The target was an addiction module antidote protein of the HigA family, from Mycobacteriales; the sequence may represent a single domain. The site lay mainly on helices, with some adjoining loops, and mixed hydrophobic and charged side chains. The binder was a 118-residue nanobody, numbered sequentially along its chain rather than by an antibody scheme. Nothing was measured: all structures and effects on binding were computed.

Target sequence: MATSGTREPIHPGFVLRTEFLEPLGITAYALGRAIGVDLRRVYAIVKEERTISVDTGLRLSRALGVDQMYWINLQARYDAQVAAEELTDELNSIECLIAK

Starting nanobody: QVQLVEYGGGSVQAGGYLRLSCVASGSVSGLINIGWYRQAPGKERELVASILSSGRTIYADSVKGRFTISRDNAKNTVYLQMNSLKPEDTAVYYCAALSSSGGLLYYWGQGTQVTVSS

The two are predicted to dock like this:
């Protein structure tokens, strides 16, 4: 049985779906109407196919009663994880400009 | 780098109660959510209850009114008080935490068996 966490980045849409919408019985449709965001965008986020923009993140935080930066921070951490893996060689080739 | 250890599972008759504990250790300052999932044989793992760093709690509809999640921050421990247990609550219960330490990742405990007999 698993004894440690998963190593793959968690898309914020997974958190939205499994920690908020499903347990609380909130549909993507109802959420989209509540926050004034196009249903197709909400559905794509829930399916982990689309990023959460700053604008959408602020609306989600208000509607779901979490800190203003909650969704913004989750998305930023996810983006950084994915980008860092893709950019490893490029980042390693950058020289630090601050003398030691 | 977060370790989660569950305590308190066991067997009980329907209508009874159990209290589960989850002790978190390691890089606990990055925890965003912590709570309980369960998995019954042949079913997918599902959220039972979670508590956010803000103190907000989330409960699955199937356990509302019967289960209570609480946290003791001084002990880095999360509790699940399970009352009015039903045979349908039989599952392996996992403590799980979403953490930003070392990436945005879920950490899982080993699980503890809860069996509710009729």
């Amino acid at each position: 049985m698993a004894t440690s966490g998963t190593r793959e980045p968690i898309h914020p849409g997974f958190v939205l779906r499994t920690e908020f919408l499903e347990p609380l019985g909130i549909t993507a449709y109802a959420l989209g109407r509540a926050i004034g965001v196009d249903l197709r965008r909400v559905y794509a986020i829930v399916k982990e196919e689309r990023t959460i923009s700053v604008d959408t993140g602020l609306r989600l935080s208000r509607a779901l009663g979490v800190d203003q930066m909650y969704w913004i921070n989750l998305q930023a951490r996810y983006d950084a994880q994915v980008a860092a893996e893709e950019l490893t060689d490029e980042l390693n080739s950058i020289e630090c400009l601050i003398a030691k | 780098q977060v370790q989660l250890v569950e305590y308190g599972g066991g067997s009980v008759q329907a209508g009874g109660y159990l209290r589960l504990s989850c002790v978190a250790s390691g890089s606990v300052s990055g925890l965003i959510n912590i709570g309980w999932y369960r998995q019954a044989p042949g079913k997918e793992r599902e959220l039972v209850a979670s508590i956010l760093s803000s103190g907000r709690t989330i409960y699955a509809d199937s356990v509302k009114g019967r289960f209570t999640i609480s946290r003791d921050n001084a002990k880095n421990t999360v509790y699940l008080q399970m009352n009015s247990l039903k045979p349908e609550d039989t599952a392996v219960y996992y403590c799980a935490a979403l953490s930003s330490s070392g990436g945005l990742l879920y950490y899982w405990g080993q699980g503890t068996q809860v069996t509710v007999s009729s």

In the starting model, CDR3 lay against target I10, F14, V15, E19, L74, R77 and Q81. CDR1 met target Y70 and L74, CDR2 reached F20, L24 and G65, and framework residues covered E19 and P23. Each variant was built on and compared with the parent, the best design up to that point.

## Variant 1: L52V/L104N

Binder L52, in CDR2, grazed target V66 and Y70. L104, in CDR3, packed against target I10 and L74 and made backbone hydrogen bonds to I10 and Q81. The pair was predicted to impair binding. No reliable pose emerged, possibly because a polar amide suited the hydrophobic patch poorly.

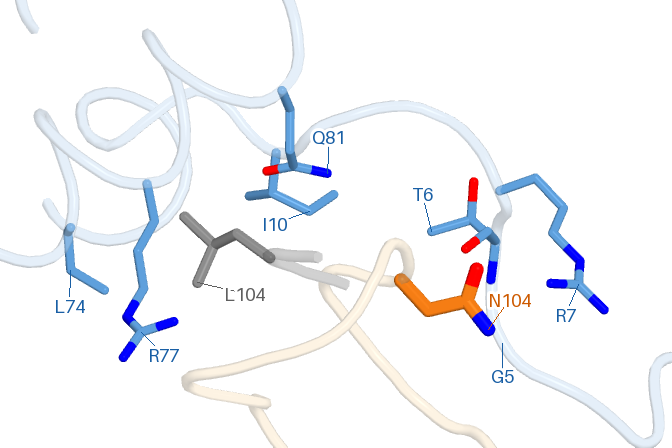
L104N overlaid on the parent's pose near target I10, L74 and Q81, with the old side chain gray, the new one orange and target residues blue. Only one of the repeated predictions is pictured each time, with dashes for its possible hydrogen bonds; only those that persist from model to model count as bonds in the text.

## Variant 2: R56L/S100D

R56, in CDR2, hydrogen-bonded to the backbone of target G65, while S100, in CDR3, rested against target R77. This variant was predicted to bind more tightly and became the parent. D100 formed a salt bridge with R77, whereas L56 only brushed target L64, G65 and V66. The charge pairing was the likelier cause, though it was not tested alone.

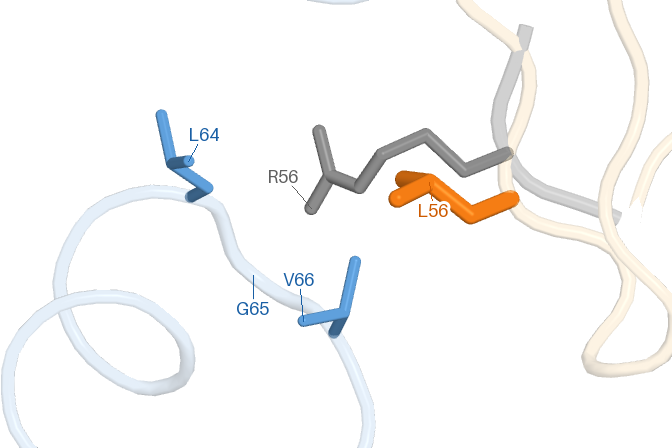
R56L beside target L64, G65 and V66.

## Variant 3: I32R/Y107I

I32, in CDR1, packed against target Y70, and Y107, in CDR3, skimmed target G5. The substitutions were computed to be strongly unfavorable. The binder could not be placed reliably; a long, charged arginine may have been a poor replacement for compact hydrophobic packing.

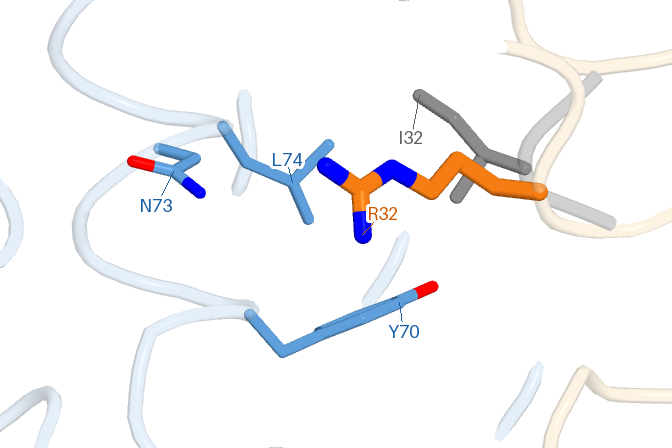
I32R near target Y70, N73 and L74.

## Variant 4: Y59W/G103P

Y59, in CDR2, lay at the edge of target P23 and L24, and G103, in CDR3, just reached target Q81. By the score, the variant was far inferior. Its pose was uncertain, and such faint contacts did not explain why, although proline could have distorted the loop.

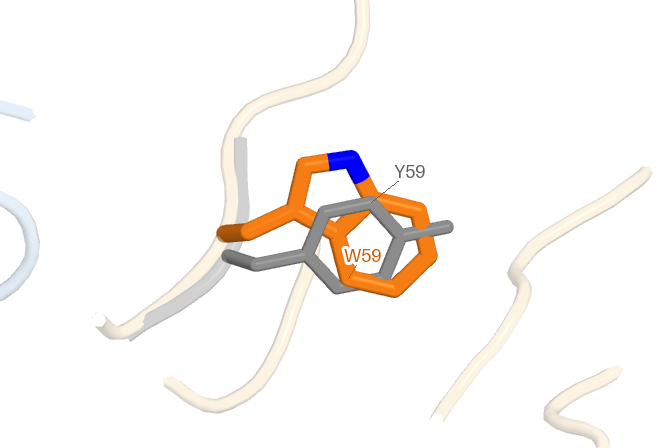
Y59W, with no target residue close enough to be drawn.

## Variant 5: L52E/Y59S

Binder L52 now packed against target Y70, while Y59 remained marginal to P23 and L24. Much weaker binding was predicted. No dependable complex was found, perhaps because glutamate brought a charge into hydrophobic surroundings.

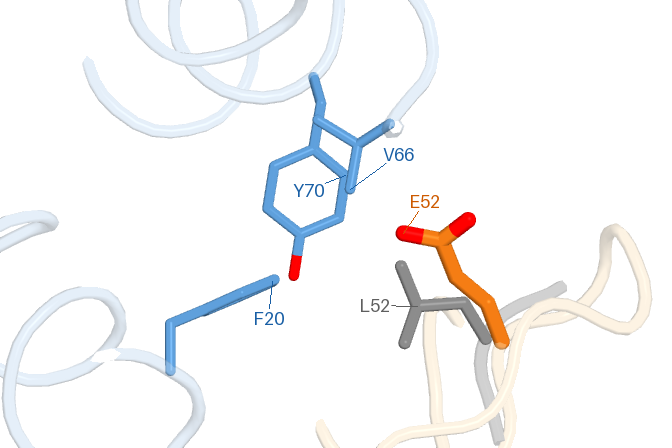
L52E overlaid on the parent's pose near target F20, V66 and Y70.

## Variant 6: Y59I/L105Y

Binder Y59 had little hold on target P23 and L24, and L105, in CDR3, packed against target T6. The pair was predicted to improve binding greatly and was carried forward. Y105 spread across target T6, E8 and P9 and hydrogen-bonded to Q81, while I59 merely grazed L24. Tyrosine's broad ring and hydroxyl offered a plausible explanation, but I59 may have contributed.

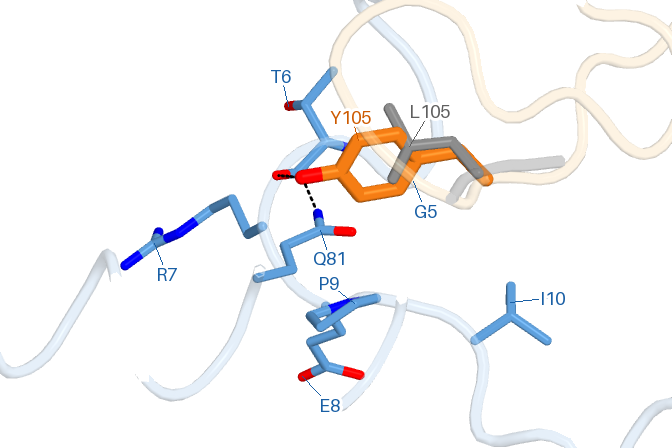
L105Y with target T6, E8, P9 and Q81.

## Variant 7: L104R/Y106N

Binder L104 sat on target I10 and L74. Y106, also in CDR3, packed against target I10, F14 and E19 and hydrogen-bonded to E19. Replacing both was predicted to be very harmful. The model settled on no convincing pose, consistent with losing much of the loop's nonpolar surface.

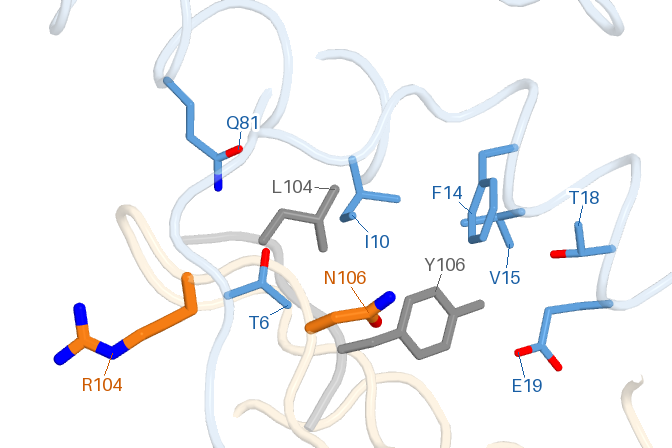
L104R/Y106N near target I10, F14, E19 and Q81.

## Variant 8: Y105T/Y107W

Binder Y105 covered target T6, E8 and P9 and bonded to Q81; Y107 had no steady partner. The change was predicted to be harmless but no real gain, so the parent stayed. T105 made only glancing contacts, while W107 packed against target S4. Either the new packing compensated, or Y105 mattered less than its contacts suggested.

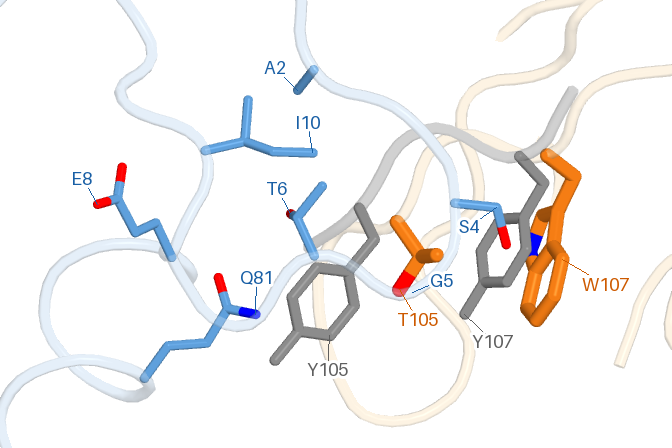
Y105T/Y107W with target S4, T6, E8 and Q81.

## Variant 9: I58F/G103Y

I58, in CDR2, packed against target F20 and L24, and G103 lay just within reach of target Q81. The computed effect was highly unfavorable. No trustworthy pose remained. Either ring might have crowded the interface, or the loop may have needed glycine's flexibility.

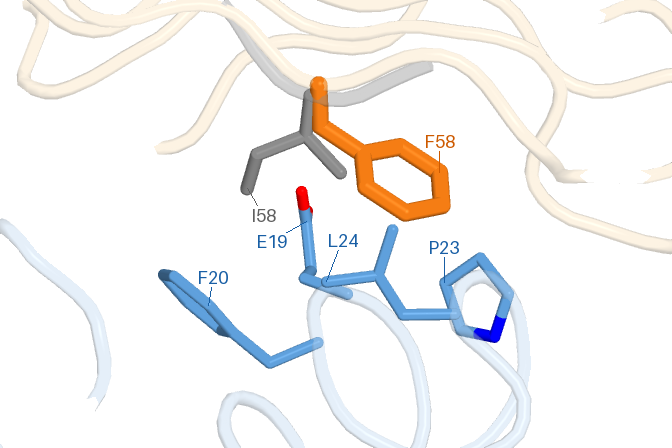
I58F overlaid on the parent's pose near target F20, P23 and L24.

## Variant 10: L52F/Y106N

Binder L52 lay against target V66 and Y70, and Y106 spanned target I10, F14 and E19. This variant was predicted to bind far more weakly. F52 packed against target F20 and Y70, but N106 kept only light contacts and no bond to E19. Binder N33 and S50 also lost hydrogen bonds to target Y70 and E19. Asparagine was probably too short to do tyrosine's job.

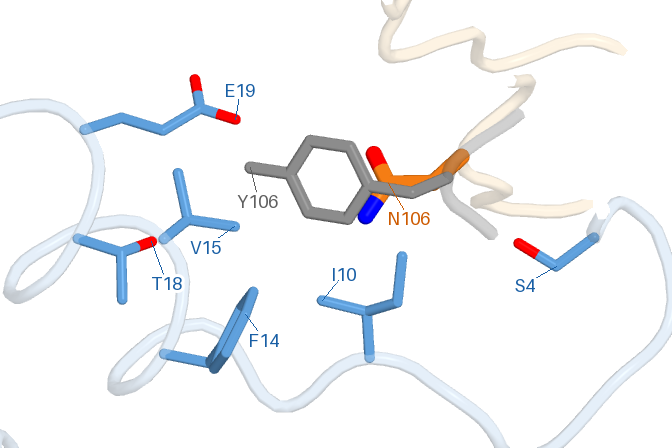
Y106N near target I10, F14 and E19.

## Variant 11: I58L/L104V

Binder I58 contacted target F20 and L24, while L104 packed against target I10 and L74, with backbone bonds to I10 and Q81. The substitutions were predicted to be helpful and gave the next parent. L58 retained F20. V104 packed against target R77 and kept the Q81 bond, but gave up I10 and L74, and binder Y37 gained packing on target E19. These contacts did not clearly account for the improvement.

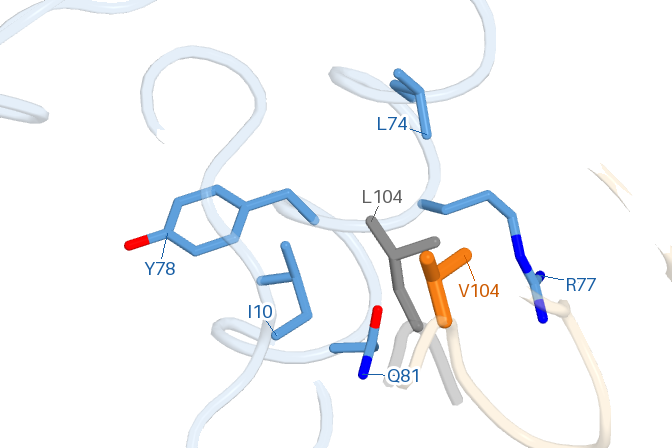
L104V among target I10, L74, R77 and Q81.

## Variant 12: I59R/V104S

Binder I59 brushed target L24, and V104 packed against target R77 with a backbone bond to Q81. The result was markedly inferior by the score. R59 stayed peripheral, and S104 kept the bond but lost the packing. This suggested that a nonpolar side chain mattered at 104, though the arginine could have shared the blame.

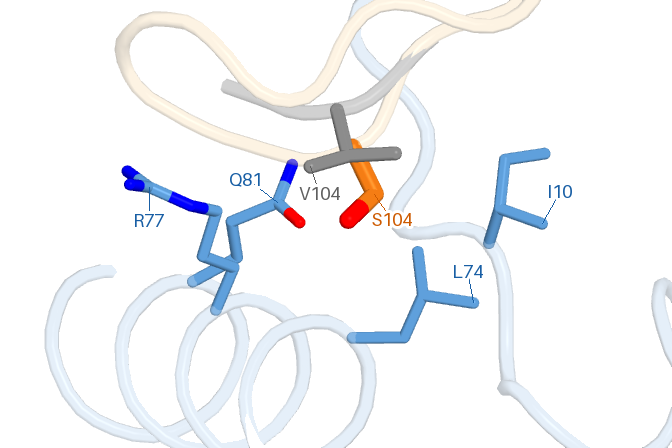
V104S near target L74, R77 and Q81.

## Variant 13: Y105G/Y106S

In this parent, binder Y105 packed against target R7. Y106 bonded to R7 through its backbone and still engaged target I10, F14 and E19. Together the substitutions were predicted to impair binding severely. The placement became unreliable, presumably because such small residues could not replace the aromatic surface.

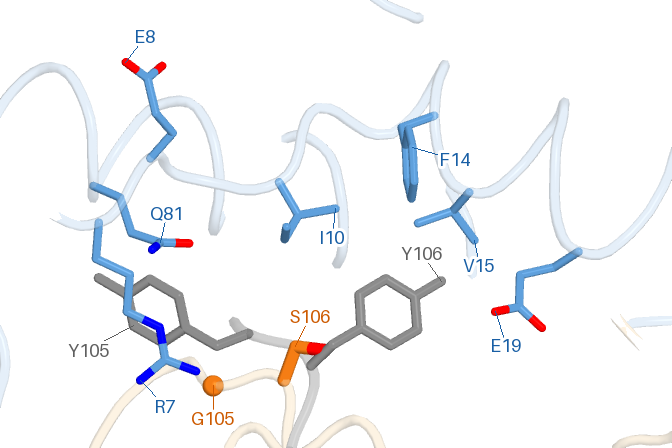
Y105G/Y106S overlaid on the parent's pose near target R7, I10, F14 and E19.

## Variant 14: D100S/V104F

Binder D100 formed the salt bridge with target R77, and V104 packed against the same arginine. The model predicted much weaker binding. It gave no secure pose; serine could not pair with the charge, and phenylalanine may have been too bulky.

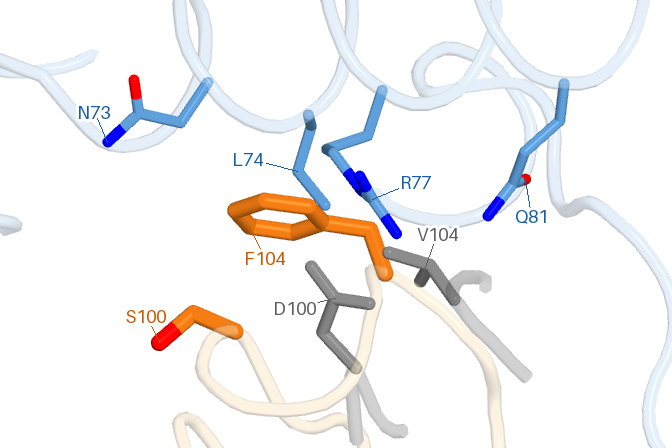
D100S/V104F near target L74, R77 and Q81.

## Variant 15: L58Q/V104G

Binder L58 rested on target F20, and V104 on target R77. This combination was computed to be very unfavorable. The binding mode was left unresolved, plausibly because both positions lost hydrophobic side chains.

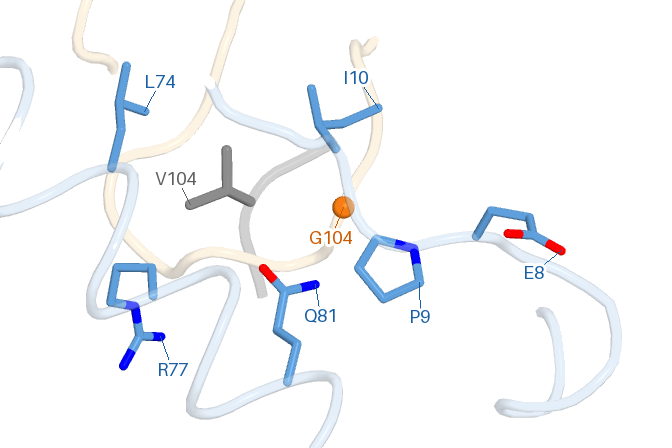
V104G overlaid on the parent's pose near target I10, R77 and Q81.

## Variant 16: V104H/Y105R

Binder V104 and Y105 packed against target R77 and R7, respectively. A large loss of binding was predicted. No well-defined complex resulted. Histidine may have fitted poorly, and R105 may have been repelled by the target's arginines.

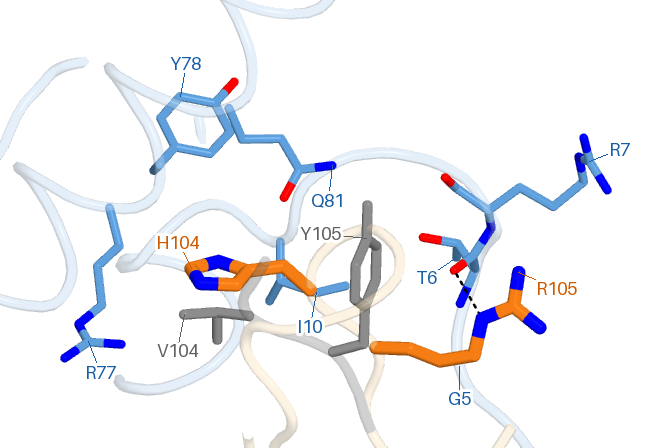
V104H/Y105R near target R7, R77 and Q81.

## Variant 17: L52Y/D100E

Binder L52 contacted target V66 and Y70, and D100 paired with target R77. The variant scored as far inferior to the parent. Its pose was unreliable even though the negative charge remained, so either tyrosine's bulk or glutamate's extra length may have disturbed the fit.

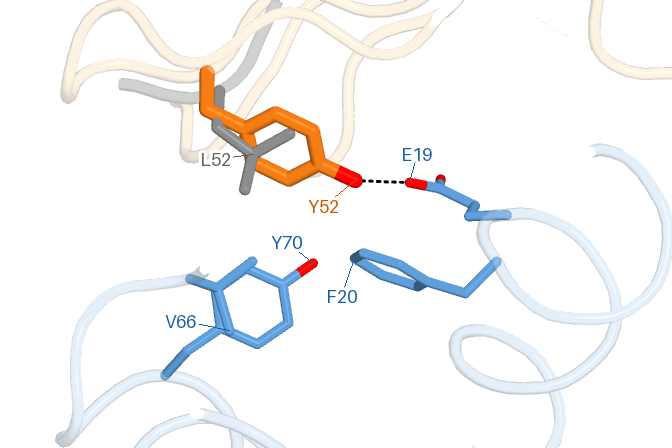
L52Y near target F20, V66 and Y70.

## Variant 18: L56N/D100W

Binder L56 lightly touched target L64, G65 and V66, while D100 held target R77. These substitutions were predicted to be strongly harmful. N56 hydrogen-bonded to the G65 backbone, and W100 packed against target N73, L74 and R77. However, the salt bridge was gone and binder L52 left target Y70, losses that the added contacts apparently could not offset.

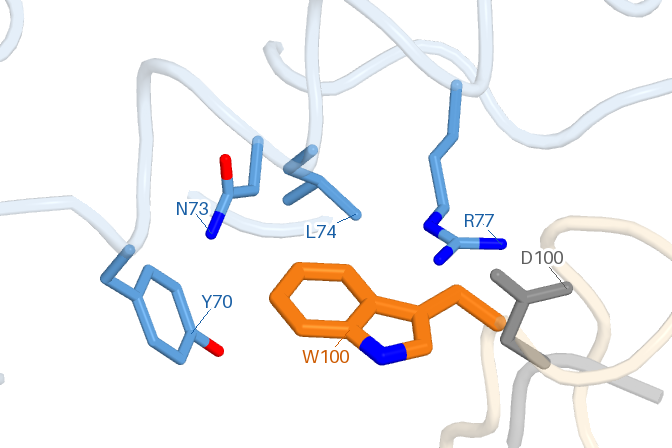
D100W with target N73, L74 and R77.

## Variant 19: L58I/Y106V

Binder L58 packed against target F20, and Y106 engaged target R7, I10, F14 and E19. Binding was predicted to be far weaker. I58 regained target L24, while V106 kept I10 and made a backbone bond to target T6 but lost F14 and E19. Since earlier parents had carried I58, removing the tyrosine was the more probable cause.

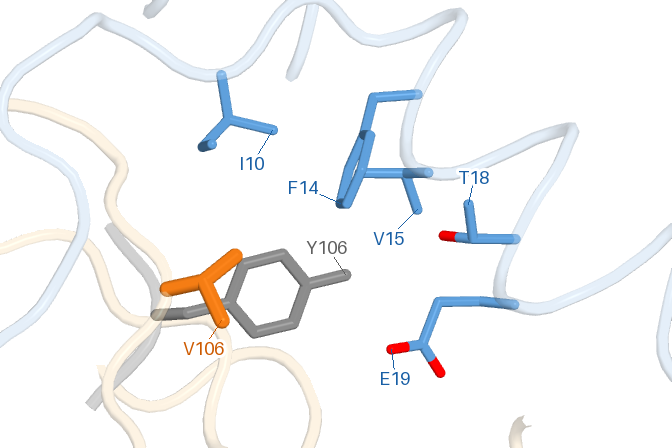
Y106V near target I10, F14 and E19.

## The final design

Variant 11 was the best overall. It carried R56L/I58L/Y59I/S100D/L104V/L105Y, had a confidently modelled interface and was far superior to the start by the score.

Final nanobody: QVQLVEYGGGSVQAGGYLRLSCVASGSVSGLINIGWYRQAPGKERELVASILSSGLTLIADSVKGRFTISRDNAKNTVYLQMNSLKPEDTAVYYCAALSDSGGVYYYWGQGTQVTVSS

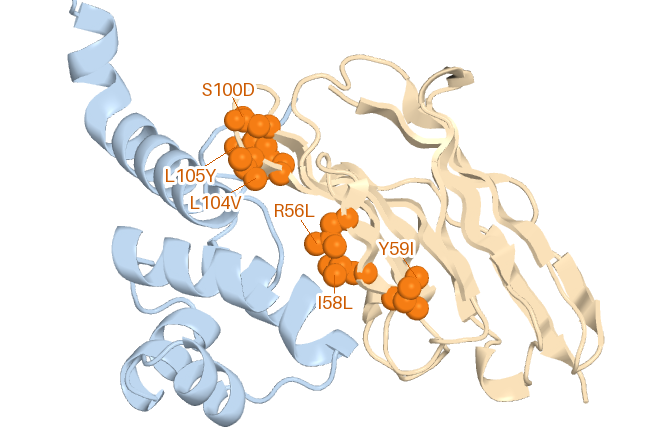
The final complex, with the target pale blue, the binder pale orange and side chains that differ from the start as orange spheres.

## What the predictions favored

The predictions favored a tyrosine at binder position 106, covering target I10 and F14 and hydrogen-bonding to E19, and an aspartate at 100, paired with target R77. They also favored aliphatic side chains: valine or leucine at 104 near target R77 and Q81, leucine at 52 against V66 and Y70, leucine or isoleucine at 58 against F20, and isoleucine at 32 against Y70. Binder N33, Y37, L47 and L98, never varied, supplied contacts to target Y70, E19, P23 and V15. Positions 56, 59, 105 and 107 appeared more accommodating.

Because substitutions came in pairs, these preferences remained inferences. The predictions argued against shrinking Y106, replacing D100 or G103, introducing polar or aromatic residues at 52, 58 or 104, and assuming that added contacts meant a better design.